The target was the PTS lactose/cellobiose transporter subunit IIA from Gammaproteobacteria, possibly one domain of it.

Target sequence: MDISLEDIVTELVVNGGFAKSKSIMAIQCAKKGLFSDADACIKEANEALLKAHQFQTHLLHEEANGNHVSNVSLVIVHGQDHLMNAITSRDLAIEMIDMYKLIHSK

Starting antibody Fv, each chain numbered sequentially from its first residue: VH: QVQLQESGPGLVKPSQTLSLTCTVSGYYDASVKFYNWIRQHPGKGLEWIGYILSTGSTTYNPSLKSRVTISRDTSKNQFSLKLSSVTAADTAVYYCARLQVAEAYWGQGTLVTVSS VL: DVVMTQSPLSLPVTLGQPASISCRSSQSLLSPLGLILVEWFQQRPGQSPRLLIYGVTEQDSGVPDRFSGSGSGTDFTLKISRVEAEDVGVYYCYQAGKFPPTFGQGTKLEIK

The predicted pose of the binder on its target:
């Protein structure tokens, strides 16, 4: 029964990790002036974040209906940390892409 | 390619239980999936009934929660809908669907009529 | 429940002309994470719904480029740049960001 929560948290970790990896790849592409590739990586990061958000929304709904996890576990915190880090990485990657566009325009 | 197919009786008497099964076939994927029941009333729009995750967790529309049970049989790649105490208002085309971000697979739909 | 209100409900369009469908949510669908779970479905006559747009703006695989989505917070738009005969059907917006997931009333697109 608790194995289903672990599987949902795994989806947060996997999609968060993928989004972070693609965000870093986007920065690397922008550094080389490959802005079309950088934008494609951000699109992939956004898709993974939307997938993770779908699972987070499910967990929040279970909490609201009294089906909540009675104790916060390290597994849940771990999944949430991955999601938060991936969002920050994507937001920073977007800003860094903009900076590289300015650098390459000179 | 993933395919979904609804099956079950097309006619149900008032006050009885509507029971439908969705058979899922095609590509296997170990990731967690959202298996939904959605209905479409004659001449009206779509209403979400509930879903069951591939993990077994269920979530129902609050408007139907007291009458709805969604379950699955992993050995047969099936998930099922039971809607109790039906009335004419429950007449609709019933769809099963696997709905993920960026991925949507719908069954062909099955009309269920609630009539004496 | 989040109410998704579509406008117009009936949309007659001349072939080759653009079409625009509006969807407004009764609550903001922007999560604290900056993400919006809004999708658009097409239902051709006699068929099951088909995903067109996910995440407000992203085309699903195999969807023609003439379909595009936009929006923010509470206001969402589906555009067809040049309507073709195969586009006849009912279009639904859909949100999964707040429970329960809800659909708009549908917009019937037809060729005049």
């Amino acid at each position: 029964m608790d194995i289903s929560l672990e599987d949902i948290v795994t989806e947060l970790v996997v999609n968060g990790g993928f989004a972070k990896s693609k965000s870093i790849m986007a920065i690397q592409c922008a550094k080389k002036g490959l802005f079309s590739d950088a934008d494609a990586c951000i699109k992939e990061a956004n898709e993974a974040l939307l997938k993770a958000h779908q699972f987070q929304t499910h967990l929040l709904h279970e909490e609201a209906n009294g089906n909540h996890v009675s104790n916060v576990s390290l597994v849940i915190v771990h999944g949430q940390d991955h999601l938060m880090n991936a969002i920050t990485s994507r937001d920073l990657a977007i800003e860094m892409i903009d900076m590289y566009k300015l650098i390459h325009s000179k | 390619q993933v395919q979904l197919q609804e099956s079950g009786p097309g006619l149900v008497k008032p006050s009885q239980t509507l029971s439908l099964t969705c058979t899922v076939s095609g590509y296997y994927d170990a990731s967690v999936k959202f298996y939904n029941w959605i209905r479409q009333h004659p001449g009206k729009g779509l209403e979400w009934i509930g879903y069951i995750l591939s993990t077994g967790s269920t979530t129902y529309n609050p408007s139907l929660k007291s009458r709805v049970t969604i379950s699955r049989d992993t050995s047969k790649n099936q998930f099922s809908l039971k809607l109790s105490s039906v009335t004419a208002a429950d007449t609709a085309v019933y769809y099963c669907a696997r709905l993920q971000v960026a991925e949507a697979y719908w069954g062909q739909g099955t009309l269920v009529t609630v009539s004496s | 429940d989040v109410v998704m209100t579509q406008s117009p409900l009936s949309l007659p369009v001349t072939l080759g002309q653009p079409a625009s469908i509006s969807c407004r949510s009764s609550q903001s669908l922007l999560s604290p994470l900056g993400l919006i779970l809004v999708e658009w479905f097409q239902q051709r006559p006699g068929q099951s719904p088909r995903l067109l747009i996910y995440g407000v703006t992203e085309q699903d695989s195999g969807v023609p480029d003439r379909f595009s989505g936009s929006g923010s917070g509470t206001d969402f738009t589906l555009k067809i740049s040049r309507v073709e005969a195969e586009d006849v059907g009912v279009y639904y917006c859909y949100q999964a960001g707040k429970f329960p997931p809800t659909f708009g009333q549908g917009t019937k697109l037809e060729i005049k």

No binding was measured for this account; every structure and every effect described is a computed prediction.

The first variant combined three changes: heavy-chain S31Y in CDR-H1, heavy-chain L53G in CDR-H2 and light-chain F99G in CDR-L3. In the starting design, the first incumbent, S31 only grazed the target's E11, L53 lay against I8 and H58, and F99 covered T57 and H61. The variant was far less likely to bind, by the model, so the incumbent stayed. No reliable placement of the new residues emerged. Glycine has no side chain to pack with, so the loss of two hydrophobic groups probably contributed.

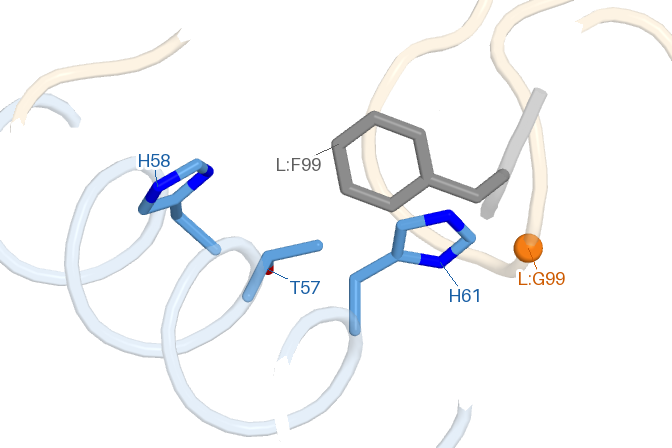
Light-chain F99G near target residues T57, H58 and H61, with the old side chain in gray, the new one in orange and the target's residues in blue. Only one of the repeated predictions is pictured each time, with dashes for its possible hydrogen bonds; the text follows the consensus of the predictions, so the two can differ.

Next came heavy-chain Y51H and L53S, both in CDR-H2. Y51 had hydrogen-bonded to the target's H58 and packed against it, while L53 filled the space beside I8 and H58. This pair brought a predicted loss, and the incumbent was kept. H51 kept only a marginal touch on H58, and S53 settled against nothing on the target. Serine is smaller and more polar than leucine, which may explain the lost hydrophobic contact.

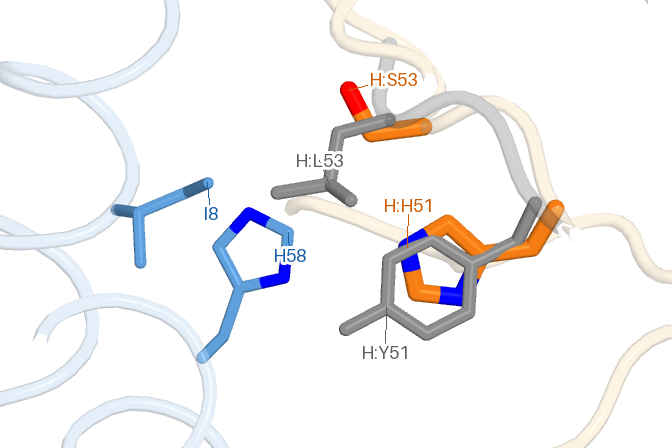
Heavy-chain Y51H and L53S near target residues I8 and H58.

Another variant carried light-chain L35W in CDR-L1, G55V in CDR-L2 and F99L in CDR-L3. L35 had been buried against the target's L49, L50 and H53; G55 was at the edge of L50; F99 lay on T57 and H61. The result was a large predicted loss, leaving the incumbent in place. The model gave no dependable position for the new side chains. Tryptophan is much bulkier than leucine and may not have fitted, though any of the three changes could be to blame.

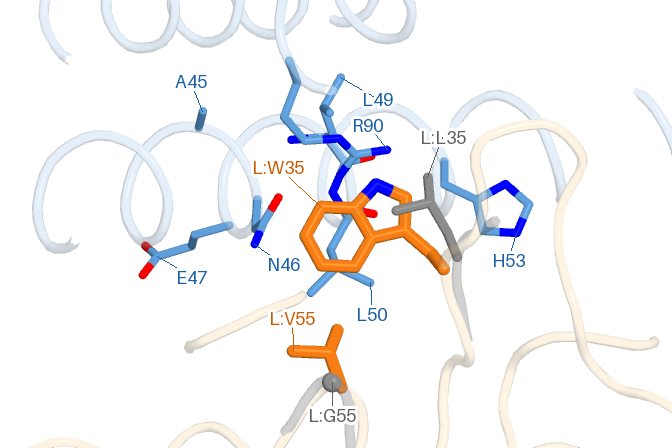
Light-chain L35W and G55V, with the variant laid onto the earlier design's pose, near target residues L49, L50 and H53.

The following variant joined heavy-chain Y51L and L53F to light-chain G97A in CDR-L3. The incumbent's Y51 both hydrogen-bonded to and packed on H58, L53 touched I8 and H58, and G97 had slight contact with T57. Together the changes were predicted to be very harmful and were dropped. The new contacts could not be modelled with any assurance. One likely cost was the tyrosine hydroxyl, since leucine cannot make a side-chain hydrogen bond to H58.

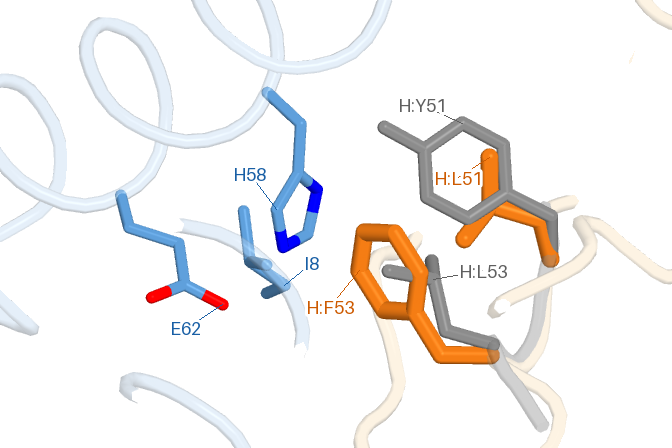
Heavy-chain L53F and Y51L, with the variant laid onto the earlier design's pose, near target residues I8, H58 and E62.

Heavy-chain F34I in CDR-H1, heavy-chain T59R in CDR-H2 and light-chain L35H were then tried together. F34 had packed against the target's Q54, F55 and H58, T59 brushed H58 and H61, and L35 sat among L49, L50 and H53. By the model, this variant was far less likely to bind than the incumbent, which was retained. Its interface was not resolved clearly enough to trace new contacts. Histidine is more polar than leucine and probably suited the greasy surface of L49 and L50 less well.

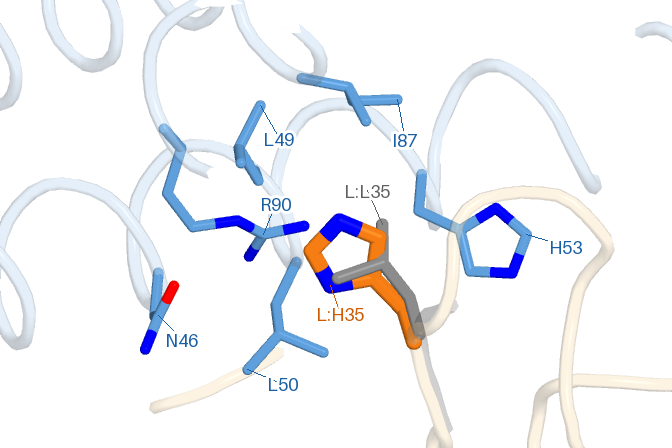
Light-chain L35H, with the variant laid onto the earlier design's pose, near target residues L49, L50, H53 and I87.

Position 34 changed again in a variant with heavy-chain F34L, heavy-chain L53G and light-chain L35M. The residues replaced were the same F34 against Q54, F55 and H58, L53 against I8 and H58, and L35 against L49, L50 and H53. A large predicted loss followed, and the incumbent survived. Once more the model offered no trustworthy arrangement. L53G removed a whole hydrophobic side chain, a plausible part of the cost, but the shares of the other two changes cannot be separated.

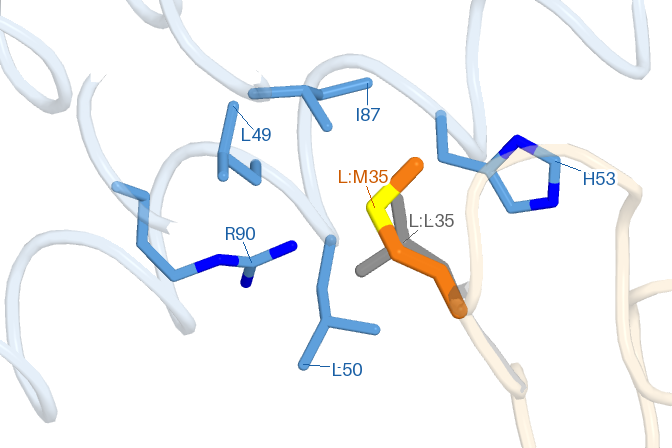
Light-chain L35M near target residues L49, L50, H53 and I87.

Two small light-chain changes came next: S31T in CDR-L1 and G55A in CDR-L2. S31 had only skimmed the target's H53, and G55 only L50. The pair was predicted to be harmless, with no advantage over the incumbent, which was kept. T31 now packed on H53, A55 still just reached L50, and the neighboring L33 gained contact with L49, L50 and H53. Against that, heavy-chain F34 lost H58, L99 lost its backbone hydrogen bond to Q54, and A102 lost E47. These gains and losses may have roughly cancelled.

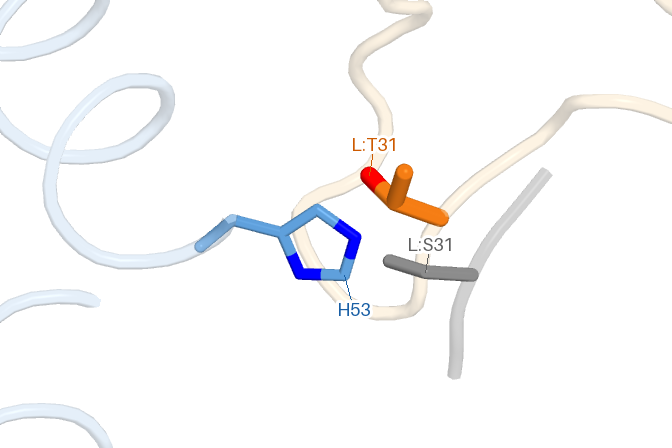
Light-chain S31T near target residue H53.

A CDR-L1 variant followed, with light-chain S31P, L33R and L37V. S31 made slight contact with H53, L33 nestled against the target's L83, M84 and I87, and L37 lay on L50, H53 and Q54. It was far less likely to bind, by the model, and the incumbent stood. R33 formed a salt bridge with D91, a backbone hydrogen bond to R90 and contact with I87, but lost L83 and M84. V37 kept only H53, and P31 touched nothing steadily. Bringing a positive charge close to the target's R90 may have offset the new salt bridge.

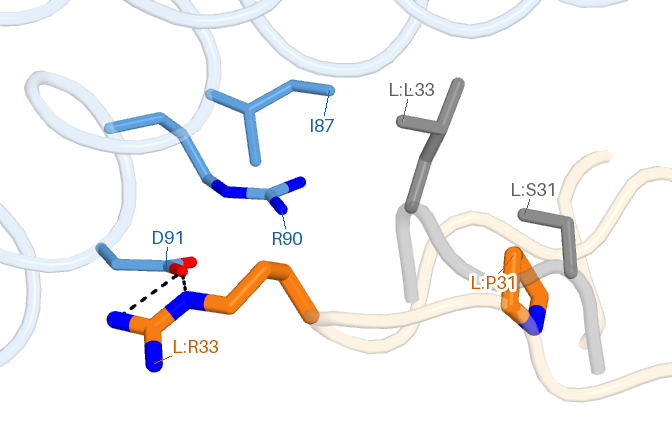
Light-chain L33R and S31P, with the old binder laid onto the new pose, near target residues I87, R90 and D91.

Heavy-chain F34Y was then combined with light-chain L33Y and G97L. The incumbent had F34 on Q54, F55 and H58, L33 on L83, M84 and I87, and G97 just touching T57. The model scored this as a predicted loss. Y33 hydrogen-bonded to Q56, made a backbone hydrogen bond to R90 and packed on H53 and I87; L97 reached H53 and made a backbone hydrogen bond to T57. Y34, however, kept only Q54. Tyrosine's extra polar group may have suited that site less well than plain phenylalanine. The incumbent remained.

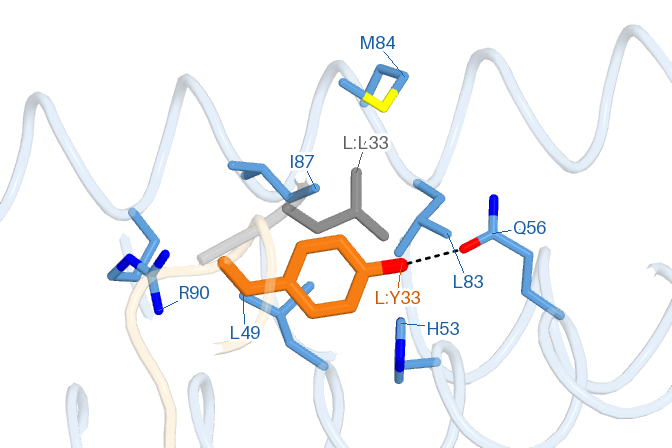
Light-chain L33Y near target residues H53, Q56, I87 and R90.

Heavy-chain T55L in CDR-H2 came with light-chain S31L. T55 had rested against the target's S4 and D7, and S31 had barely met H53. The variant was less likely to bind, by the model, and was set aside. L55 held the same two neighbors and L31 gained H53, while light-chain F99 lost its contact with T57. These contacts do not clearly explain the result.

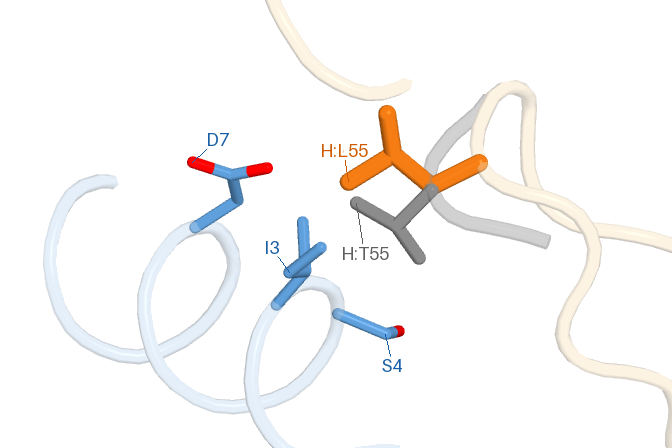
Heavy-chain T55L near target residues I3, S4 and D7.

The same heavy-chain position was changed to valine, T55V, alongside Q100N in CDR-H3. T55 packed on S4 and D7; Q100 only grazed Q54 and F55. This was a predicted gain, and the variant became the incumbent. V55 kept both of its neighbors and N100 remained peripheral, although light-chain F99 again lost T57. Valine is close to threonine in size but lacks its hydroxyl, which may favor packing here; the pair was not tested separately.

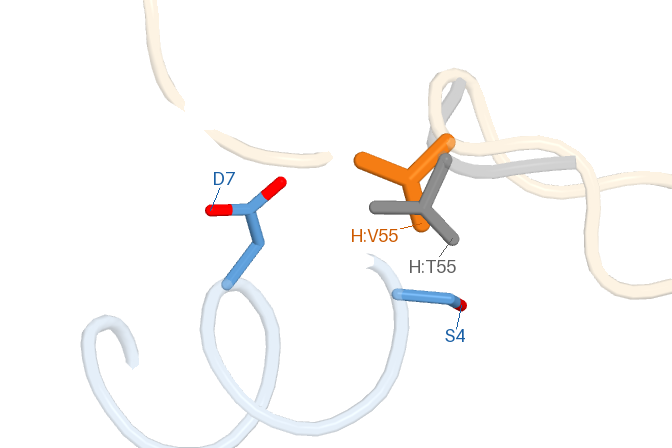
Heavy-chain T55V near target residues S4 and D7.

Three glutamates were introduced into the new incumbent: heavy-chain S31E, heavy-chain V101E in CDR-H3 and light-chain F99E. S31 lay at the margin of E11, V101 packed on the target's L50, K51 and Q54 with a backbone hydrogen bond to Q54, and F99 rested on H61. The outcome was a large predicted loss, so the incumbent was unchanged. The model could not settle the altered interface. Charge offers a likely reason, since an acid at heavy-chain position 31 would tend to be repelled by E11.

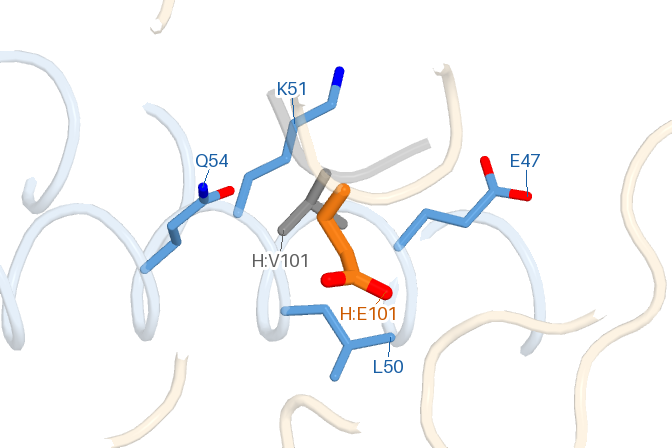
Heavy-chain V101E near target residues E47, L50, K51 and Q54.

Two heavy-chain aromatics were exchanged for others, F34W and Y51F. F34 had covered Q54, F55 and H58, and Y51 had combined packing on H58 with a hydrogen bond to it. The variant was predicted to be harmful, and the incumbent held. W34 touched all three of the old neighbors and F51 still packed on H58, but the hydrogen bond from position 51 was gone, as were the backbone hydrogen bonds of L99 and V101 to Q54. Phenylalanine lacks tyrosine's hydroxyl, a probable part of the loss.

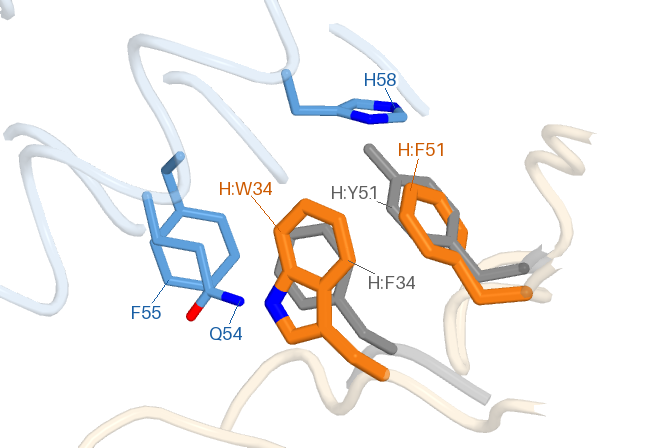
Heavy-chain F34W and Y51F near target residues Q54, F55 and H58.

On the light chain, L33Q was paired with A96F in CDR-L3. L33 had packed on L83, M84 and I87, whereas A96 made only faint contact with T57. By the model, this variant was more likely to bind, and it replaced the incumbent. Q33 gave up L83 but kept M84 and I87, F96 packed on Q54, and S31 now lay against H53. The larger phenylalanine probably added useful contact surface, though the two changes were never separated.

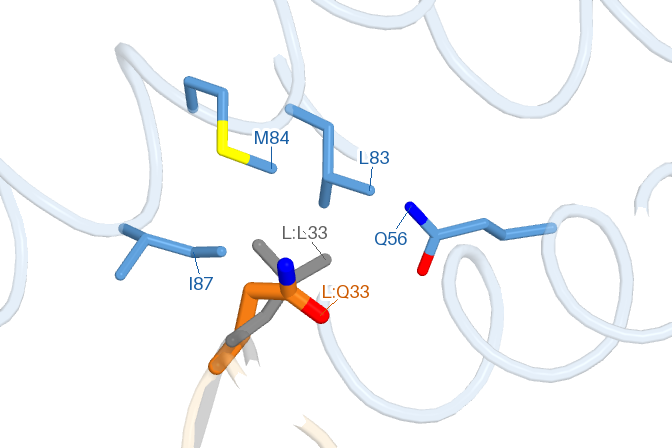
Light-chain L33Q near target residues Q56, L83, M84 and I87.

Light-chain E58W in CDR-L2, G97L and F99L made up the next variant. E58 approached the target's K43 without firm contact, G97 had a slight touch on T57, and F99 packed on T57 and H61. The model returned a large predicted loss, and the incumbent was kept. Yet contacts had multiplied: W58 covered K43, N46, E47 and L50, L97 gained H53 and a backbone hydrogen bond to T57, and L99 kept both of its neighbors. The contacts therefore do not explain the drop.

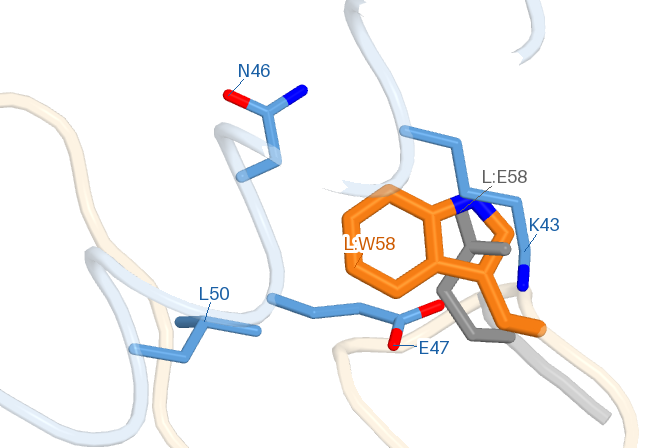
Light-chain E58W near target residues K43, N46, E47 and L50.

Heavy-chain Y51D and T59P were combined with light-chain F96M. Y51 still packed on and hydrogen-bonded to H58, T59 lay on H61 with a hydrogen bond to E62, and F96 packed on Q54. A predicted loss resulted, and the incumbent stayed. D51 had no steady partner, P59 shifted to H58, and M96 kept Q54. Aspartate has no aromatic ring to lay against H58, which probably mattered, though the other changes may have contributed.

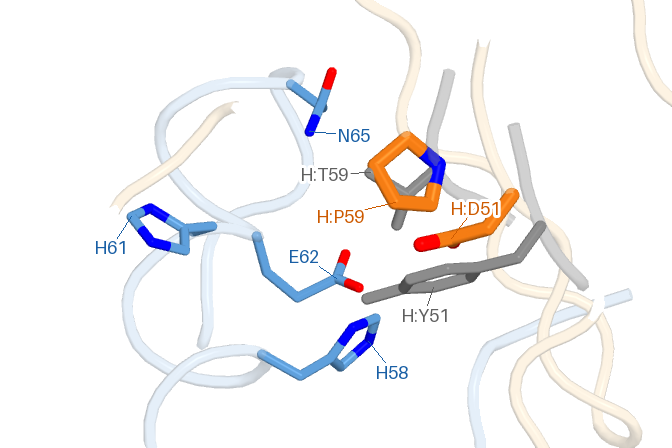
Heavy-chain T59P and Y51D near target residues H58, H61, E62 and N65.

Light-chain T57S in CDR-L2 and F99Y were tested next. T57 had no steady contact with the target, while F99 packed on the target's T57 and H61. The variant was predicted to be harmless, about level with the incumbent, which was retained. S57 remained idle, and Y99 kept both old contacts and added H58. Tyrosine preserves the aromatic ring, which may be why the exchange was tolerated.

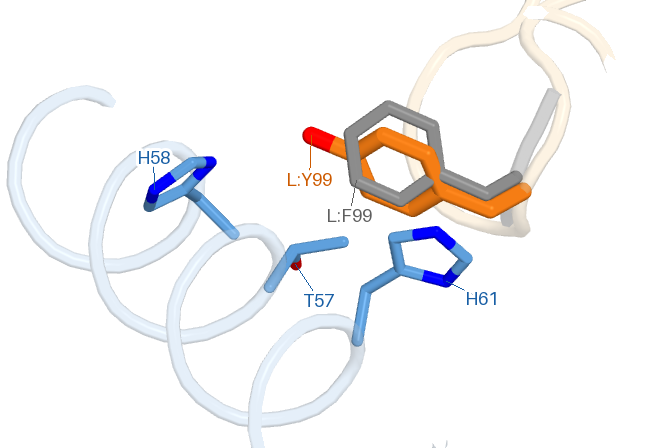
Light-chain F99Y near target residues T57, H58 and H61.

Three heavy-chain changes followed: S31G in CDR-H1, with S57R and T59V in CDR-H2. S31 skirted E11, S57 hydrogen-bonded to H58, and T59 packed on H61 and hydrogen-bonded to E62. This was a predicted gain, and the variant became the incumbent. R57 formed salt bridges with D2 and E62 and a hydrogen bond to S4. V59 packed on H61, E62 and N65, while G31 stayed marginal. Y51 added a hydrogen bond to H61, and the backbones of T58 and Y60 bonded to N67 and N65; light-chain S31 lost H53. Arginine's positive charge opposite two acids is the likeliest contributor, but it was not isolated.

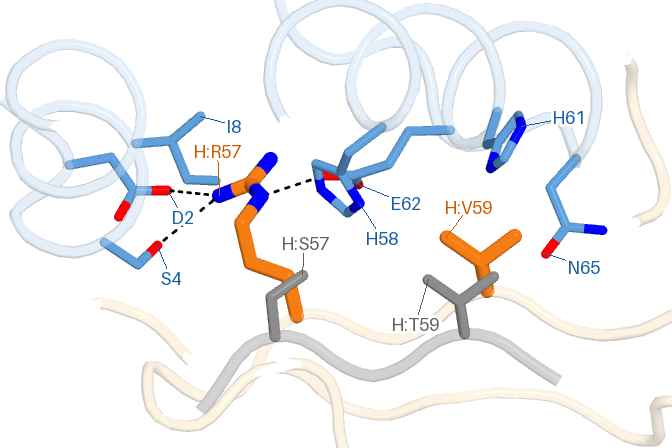
Heavy-chain S57R and T59V near target residues D2, S4, H58, H61, E62 and N65.

That last incumbent was the best design overall, and far more likely to bind than the starting one, by the model. It carried heavy-chain S31G, T55V, S57R, T59V and Q100N, and light-chain L33Q and A96F.

Final design: VH: QVQLQESGPGLVKPSQTLSLTCTVSGYYDAGVKFYNWIRQHPGKGLEWIGYILSVGRTVYNPSLKSRVTISRDTSKNQFSLKLSSVTAADTAVYYCARLNVAEAYWGQGTLVTVSS VL: DVVMTQSPLSLPVTLGQPASISCRSSQSLLSPQGLILVEWFQQRPGQSPRLLIYGVTEQDSGVPDRFSGSGSGTDFTLKISRVEAEDVGVYYCYQFGKFPPTFGQGTKLEIK

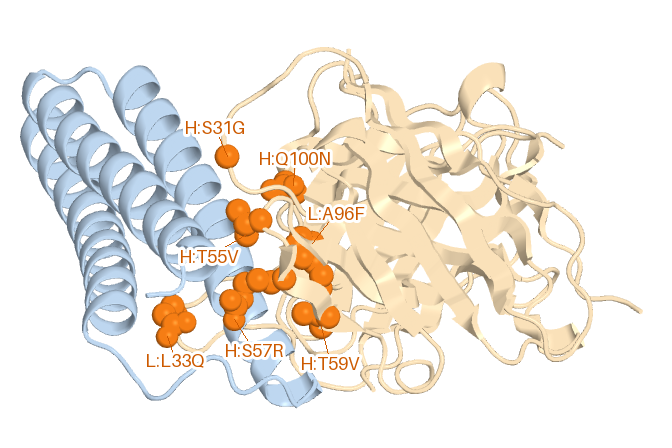
The whole final complex, with the target in pale blue, the binder in pale orange and the side chains that differ from the start shown as orange spheres.

For this target, the predictions favor a binder that lays hydrophobic and aromatic side chains over the helical surface around L50, Q54, F55, H58 and H61, and places positive charge beside its acids. On the heavy chain, F34 is best left as phenylalanine: isoleucine, leucine, tyrosine and tryptophan all appeared in losing variants. Y51 is favored for pairing an aromatic ring with a hydroxyl near H58; histidine, leucine, phenylalanine and aspartate all accompanied losses. L53 calls for a mid-sized hydrophobic residue, as glycine, serine and phenylalanine fared no better. None of these replacements was tested alone, so the advice is firm only as a pattern.

At the rim of the heavy-chain site, valine at 55 and 59 and arginine at 57, facing D2 and E62, belong to the predicted gains. Leucine at 55, and arginine or proline at 59, came with losses. V101 should probably stay small and hydrophobic, since glutamate there was part of a large predicted loss.

On the light chain, L35 is best kept against L49, L50 and H53; tryptophan, histidine and methionine all coincided with large losses. Position 33 favored glutamine over arginine or tyrosine, and position 96 favored phenylalanine, each with the doubt that comes from combined changes. Position 99 wants an aromatic: tyrosine matched phenylalanine, whereas glycine, leucine and glutamate came with large losses. G97 is safest unchanged, as alanine and leucine appeared only in losing variants.

The predictions also warn against adding acids near E11, and against judging a change by contact count alone: the tryptophan at light-chain position 58 touched more of the target, in a variant that was far less likely to bind, by the model.